Q: The target is an HTH arsR-type domain-containing protein.
Target sequence: MELRMINESSSEEILKDIKSTLEEIKAILVLLNQDRLEEMKKRLLPEGSVKKQIYDLCDGTKTTTEMAQIIGKTESYVRSYLSILRRQGLVRSVKKDGKLLHEQIF
Starting minibinder: SEEIEELKEEILEEVEEQIKILEHLLEFLEEEEEDDDDDDDDEPPPKRRKSIFKEFLKIFKRMKKILKSGGFNIEIIIKAVERLQPVLLKMIAA

Predicted structure:
């Protein structure tokens, strides 16, 4: 039994290291290309738009319901924009403590 | 185990995110190439950066394919991640 438990523990540790390394690589990639990514964001997130307002609220701490309350829109309205933002690679949704939270990818 | 499968899903999500970022950057570089009037300008040229971004994208797409397969081989993923480091160094030097 010891061999099997050690192998799973080792695999879990290796997978955590892989995830951490990929996150570090992403941070460097974003940093090196910050000007290009900011220009792309300007094109996709027009100033004064509700789309930009929703993107700006994606700080990893707010649910769809909380975002809707802040901007004075329905949950369905916000969810539609979050779907677009996710498809465009601007936002990801992460489940934490039973809540679905939304954060900027870059 | 549940922890291992959860980690595999998180890694897949991360890989898919980086593919989207790289596709945006590659699209941006293709626009620069079309408007290219920088024969007189600084190095490196857009073609060299485009090649580096394509190499990154190829490695991430390979990892995505492996992670989605039923026969997940962690050694192959490790080697793919190791290949990212020299490509990242090329991007830093560019």
């Amino acid at each position: 039994m010891e061999l099997r438990m050690i192998n799973e523990s080792s695999s879990e540790e290796i997978l955590k290291d892989i995830k951490s390394t990929l996150e570090e690589i992403k941070a460097i990639l974003v940093l090196l290309n910050q000007d290009r990514l900011e220009e792309m964001k300007k094109r996709l997130l027009p100033e004064g738009s509700v789309k930009k307002q929703i993107y700006d609220l994606c700080d990893g701490t707010k649910t769809t319901t909380e975002m809707a309350q802040i901007i004075g829109k329905t949950e369905s309205y916000v969810r539609s924009y979050l779907s677009i933002l996710r498809r465009q690679g601007l936002v990801r949704s992460v489940k934490k403590d039973g809540k679905l939270l939304h954060e900027q990818i870059f | 185990s549940e922890e291992i499968e959860e980690l595999k899903e998180e890694i897949l999500e991360e890989v898919e995110e980086q593919i989207k970022i790289l596709e945006h950057l590659l699209e941006f570089l293709e626009e620069e190439e079309e408007d290219d009037d920088d024969d007189d300008d600084d190095e490196p040229p857009p073609k060299r950066r485009k090649s580096i971004f394509k190499e990154f994208l190829k490695i991430f797409k390979r990892m995505k394919k492996i992670l989605k397969s039923g026969g997940f081989n962690i050694e192959i993923i490790i080697k793919a991640v190791e290949r990212l480091q020299p490509v990242l160094l090329k991007m830093i030097a560019a």

A: All structures and binding effects here are computational predictions, not experimental measurements.

Q: What does I21N + F53Q + V81S do to the starting binder?

A: It is predicted to destabilize the complex severely. I21, on the binder's first helix, lies against target K26, L29 and F106, while asparagine only grazes target R92 and I105. On the second and third helices, Q53 trades target N33 for L29, and S81 trades target T21 for I18. The pose shifts, plausibly because three hydrophobic side chains turn polar at once. The start remains the running best.

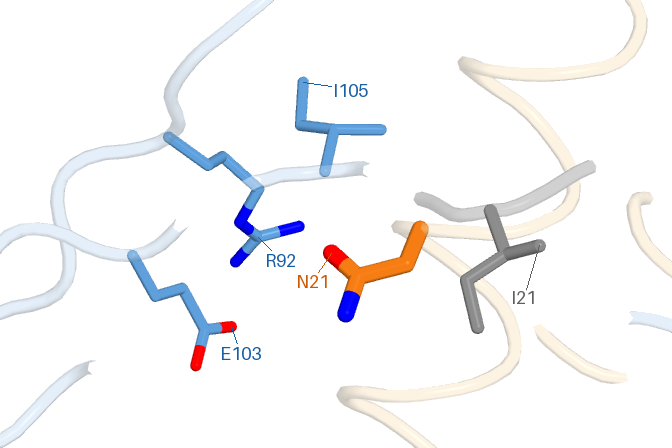
I21N near target R92, E103 and I105, with the old binder laid onto the new pose, the old side chain gray, the new one orange and target residues blue. The close-ups each come from a single predicted structure, whose polar contacts are dashed; the text counts only contacts that most of the models share.

Q: What about Q18R + L25I + F28V, all on the first helix?

A: This candidate is more likely to bind, by the model. Arginine keeps the glutamine's hydrogen bond to the backbone of target L22 and adds a salt bridge with target E23, though it sits near the positive target K26. I25 retains target N33 and L37 but releases L29 and R36, and the smaller V28 rests on target R36 and M40. No mutation can be credited alone, and all three enter the running best.

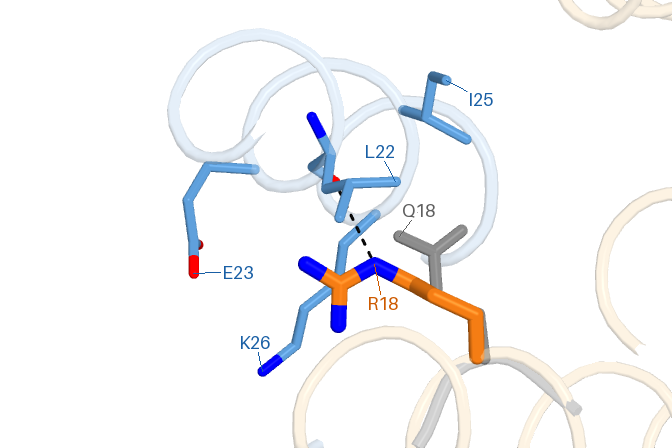
Q18R beside target L22, E23, I25 and K26.

Q: And E3R + K20Y + E32D + E75F?

A: These are expected to hurt badly, so they are dropped. R3 gains a salt bridge with target E12, but Y20 loses the lysine's hydrogen bond to the backbone of target R86. The shorter D32 gives up a salt bridge with target R36 and sits near the like-charged target E39. F75 finds no lasting contact. The lost polar links may outweigh the new one.

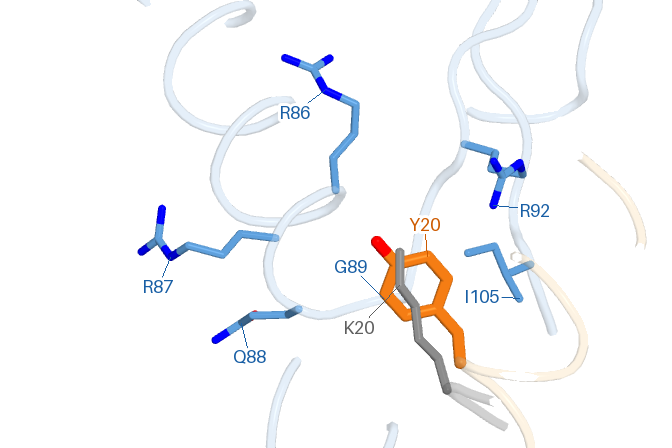
K20Y with target R86, Q88, G89 and R92.

Q: How does I21W + H24T + I25S + Q85I fare?

A: It is far less likely to bind, by the model, and cannot be placed with confidence. In the running best, which stays, I21 and H24 both meet target F106, H24 hydrogen-bonds to the backbone of target Q88, and I25 touches target N33 and L37. Q85 has no regular partner. Adding bulk at 21 while shrinking 24 and 25 probably spoils a close fit.

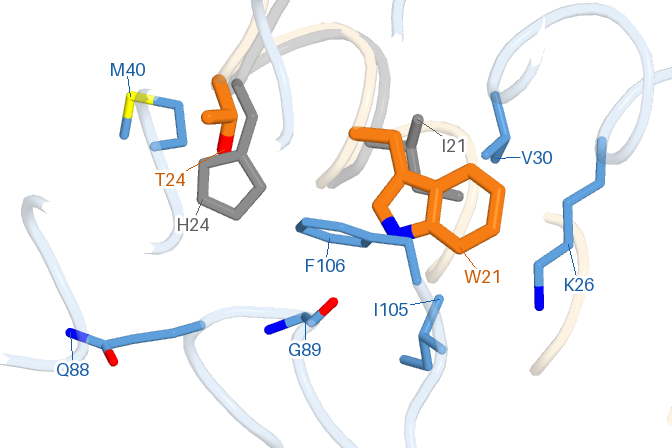
I21W + H24T laid onto the earlier design's pose, near target K26, M40, Q88 and F106.

Q: What happens with E3K + H24M + K58S?

A: Predicted binding is about the same, and none is kept. Methionine loses the histidine's hydrogen bond but still covers target M40 and F106 and adds G89, so hydrophobic packing may be enough here. K3 removes a like-charge pairing with target E12, and binder position 58 stays clear of the target.

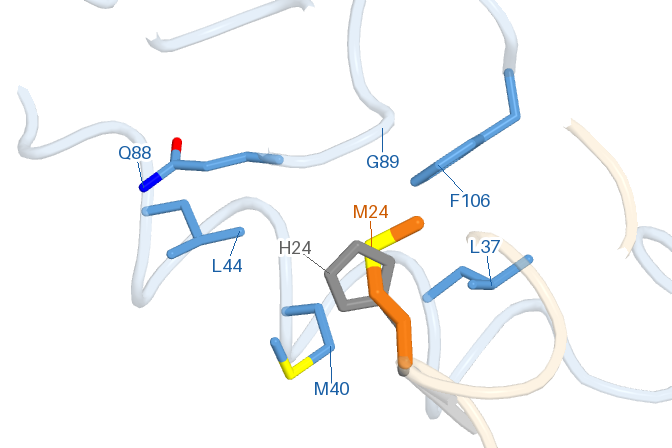
H24M among target L37, M40, G89 and F106.

Q: And E14D + E27D + F56N + E75K?

A: The set is expected neither to help nor to hurt, leaving the running best in place. D14 forms a salt bridge with target K19 but remains near the negative target E23. D27 hardly reaches target M40, N56 loses the phenylalanine's contact with target L29, and K75 has no steady partner. Those lost contacts look dispensable, or are offset by others.

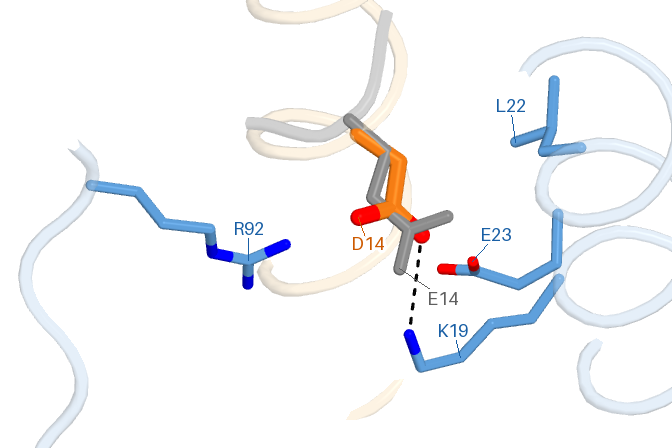
E14D with target K19, L22, E23 and R92.

Q: What comes of L7F + R18I + M63F + I74V?

A: The complex is predicted to be about as stable, so these are not adopted. F7 covers target E12, L15 and K16 just as leucine does, F63 settles against target L22, and V74 still meets target I14 and L15. I18 gives up the arginine's hydrogen bond and salt bridge but stays against target L22 and K26, while binder E14 gains a salt bridge with K26. The arginine therefore seems replaceable.

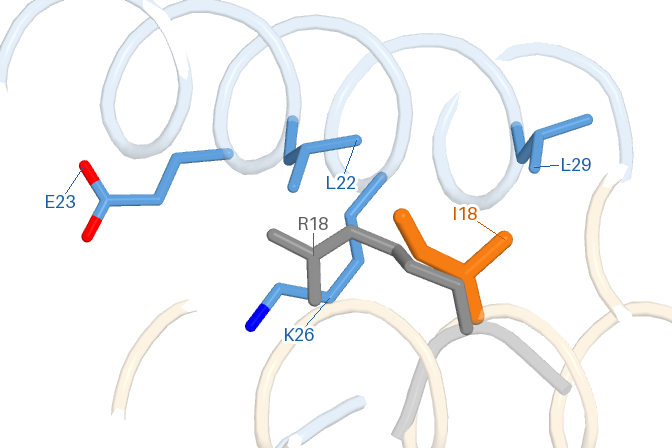
R18I near target L22, E23 and K26.

Q: How about I4K + E14D + L88M?

A: By the model, this candidate is about as likely to bind, and the running best stands. I4 only skims the target, and lysine there rests on target S11. D14 forms salt bridges with target K19 and R92, and M88, on the third helix, reaches target I25 as well as I28. These added contacts bring no net gain.

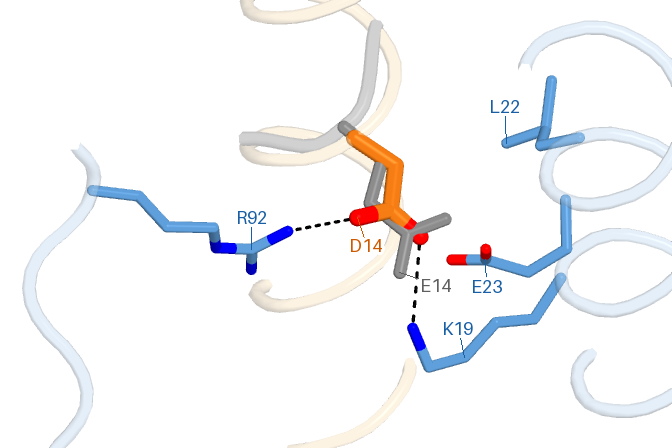
E14D between target K19, E23 and R92.

Q: What does L29V + R49E + L88F + M91L do?

A: It is predicted to boost binding. On the second helix, R49 sits near the equally positive target R36, and glutamate turns that repulsion into a salt bridge. V29 keeps the leucine's contact with the same arginine. On the third helix, F88 spreads from target I28 onto E24 and I25, while L91 adds target I28 to L29 and L32. Matched charge and fuller hydrophobic cover could both contribute. All four join the running best.

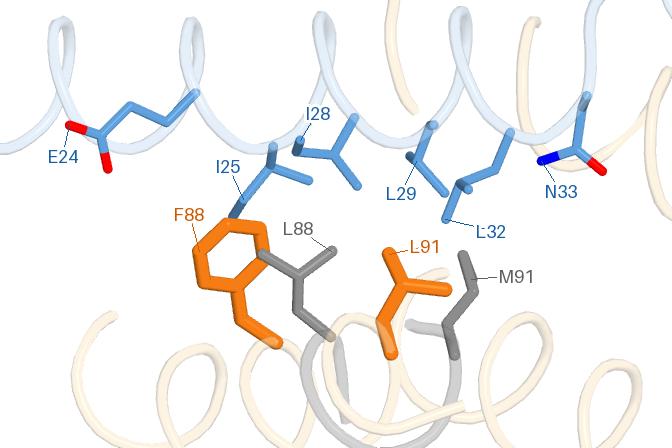
M91L + L88F against target E24, I25, I28, L29 and L32.

Q: And I25V + E31D + F56Y on top of that?

A: They are expected to hurt and are discarded. V25 still touches target N33 and L37, D31 keeps the salt bridge with target R43, and Y56 stays on target I25. Binder L91 loses target L29, but the contacts offer no clear explanation.

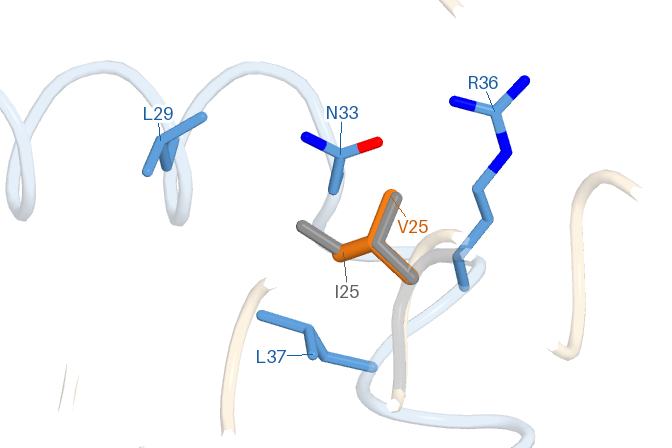
I25V near target L29, N33, R36 and L37.

Q: What about E27R + I78P + L84W?

A: This combination is predicted to diminish binding, so it is left behind. R27 keeps target M40 but forfeits the glutamate's salt bridge with target R43. P78 still meets target I14, though proline may distort the third helix. W84 extends from target I25 onto I18, T21 and L22, yet that wider coverage does not rescue the candidate.

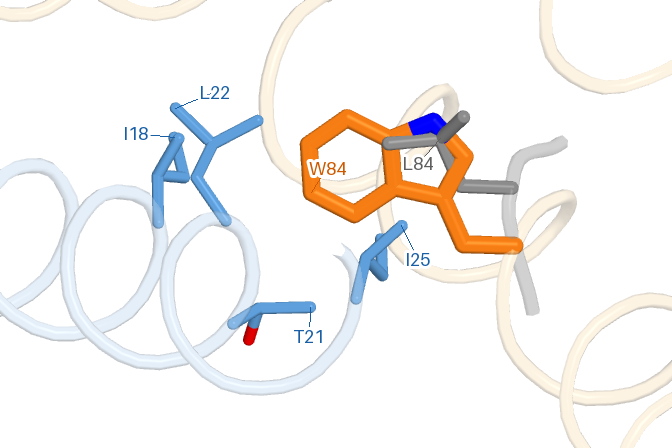
L84W against target I18, T21, L22 and I25.

Q: How does E14A + F56M + V87A compare?

A: Little change in binding is predicted, and the running best holds. Alanine removes both a salt bridge with target K19 and a like-charge pairing with target E23, which may cancel out. M56 moves from target I25 to L29, and binder position 87 has no steady contact either way.

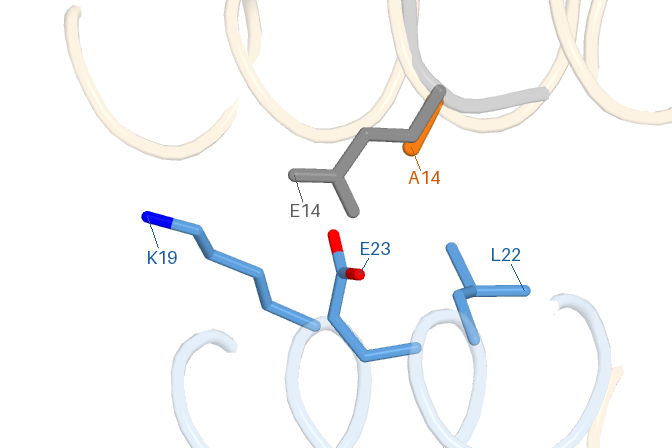
E14A near target K19, L22 and E23.

Q: And I11A + E17D + F60S?

A: These are predicted to destabilize the complex greatly and are not kept. I11, on the first helix, covers target L15, I18 and K19, whereas alanine merely brushes target L22. Serine loses the hold of F60, on the second helix, on target L22 and I25. D17 preserves the salt bridges with target K26 and R92, so the lost hydrophobic packing is the likelier cause.

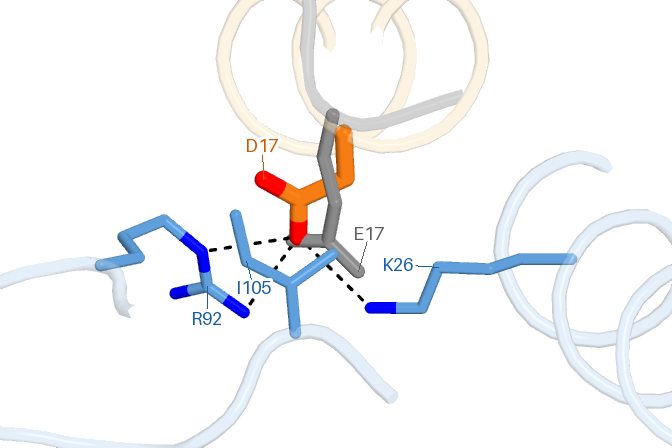
E17D with target K26, R92 and I105.

Q: What happens with E17F + I74T + L84I?

A: The model makes this candidate much less likely to bind, and it is set aside. F17 lies against target R92 and I105 but cannot replace the glutamate's salt bridges with target K26 and R92. The more polar T74 keeps target I14 and loses L15, while I84 stays on target I25. Both the missing charge and the thinner packing may matter.

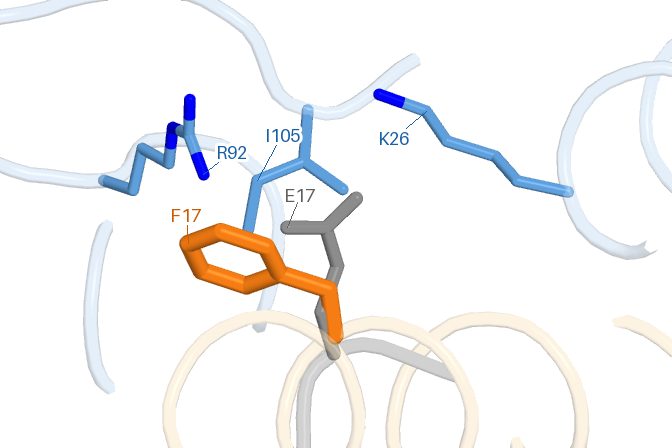
E17F beside target K26, R92 and I105.

Q: How about E3D + E10L + I21F?

A: A sharp drop in binding is predicted, so nothing is carried forward. D3 remains near the like-charged target E12, and L10 touches target K19 without the former salt bridge. F21 keeps target F106 but turns from K26 and I105 toward L29, V30 and L37. Binder E17 also loses its salt bridge with target K26, suggesting that the ring disturbs the surrounding fit.

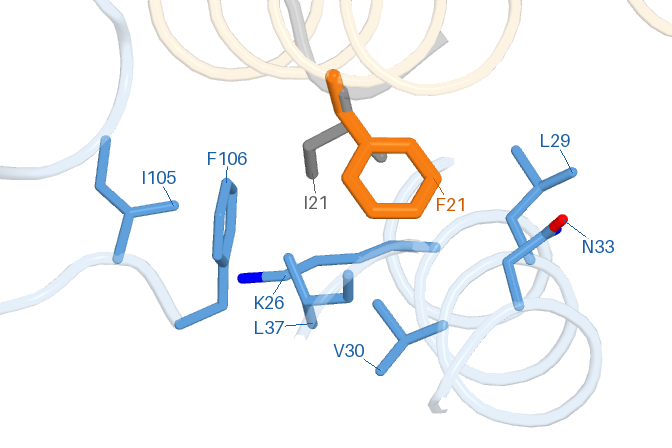
I21F among target K26, L29, V30, L37 and F106.

Q: And I25N + F53A + F60Y + L91F?

A: They are expected to hurt heavily, and no reliable pose emerges. In the running best, I25 meets target N33 and L37, while F53, F60 and L91 together cover target L22, I25, I28, L29 and L32. Changing polarity or size at all four sites plausibly disrupts this largely hydrophobic surface. None is kept.

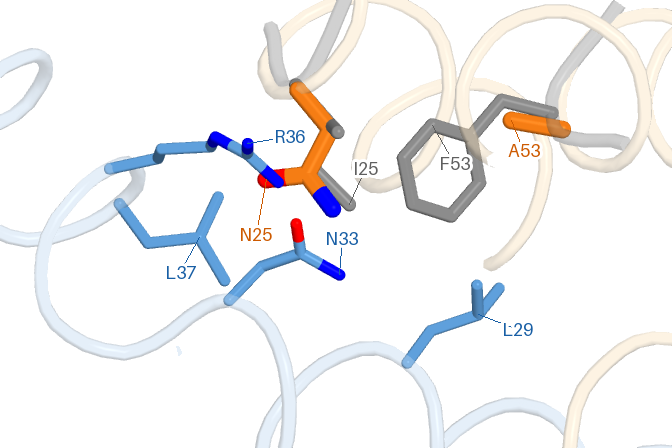
I25N + F53A laid onto the earlier design's pose, near target L29, N33, R36 and L37.

Q: Which design is best overall?

A: The one carrying Q18R + L25I + F28V and L29V + R49E + L88F + M91L. By the model, it is far more likely to bind than the start, and its interface is predicted with confidence.
Final sequence: SEEIEELKEEILEEVEERIKILEHILEVVEEEEEDDDDDDDDEPPPKREKSIFKEFLKIFKRMKKILKSGGFNIEIIIKAVERLQPVFLKLIAA

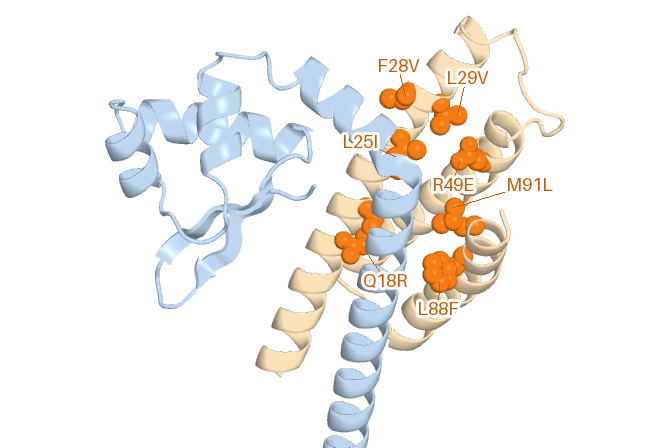
The whole final complex, with the target pale blue, the binder pale orange and side chains that differ from the start as orange spheres.

Q: What does this target want from a binder?

A: The predictions favor hydrophobic cover along the target helix running from I14 to L32, supplied by binder I11, F53, F60, I74, F88 and L91. They also favor isoleucine at binder 21, against target F106, and at binder 25, against target N33 and L37. Every candidate replacing either isoleucine fares worse, though always alongside other mutations.

Around that core, they favor acidic side chains facing the target's positive ones: binder E10 with K19, E17 with K26 and R92, E27 and E31 with R43, and E32 and E49 with R36. Binder K20 adds a hydrogen bond to the backbone of target R86. Binder positions 3, 4, 14 and 18 look more forgiving, and 24 accepts methionine.

The predictions argue against small or polar replacements in the hydrophobic core, aromatic bulk at binder 21, proline in the third helix, and giving up the acids at binder 10 and 17.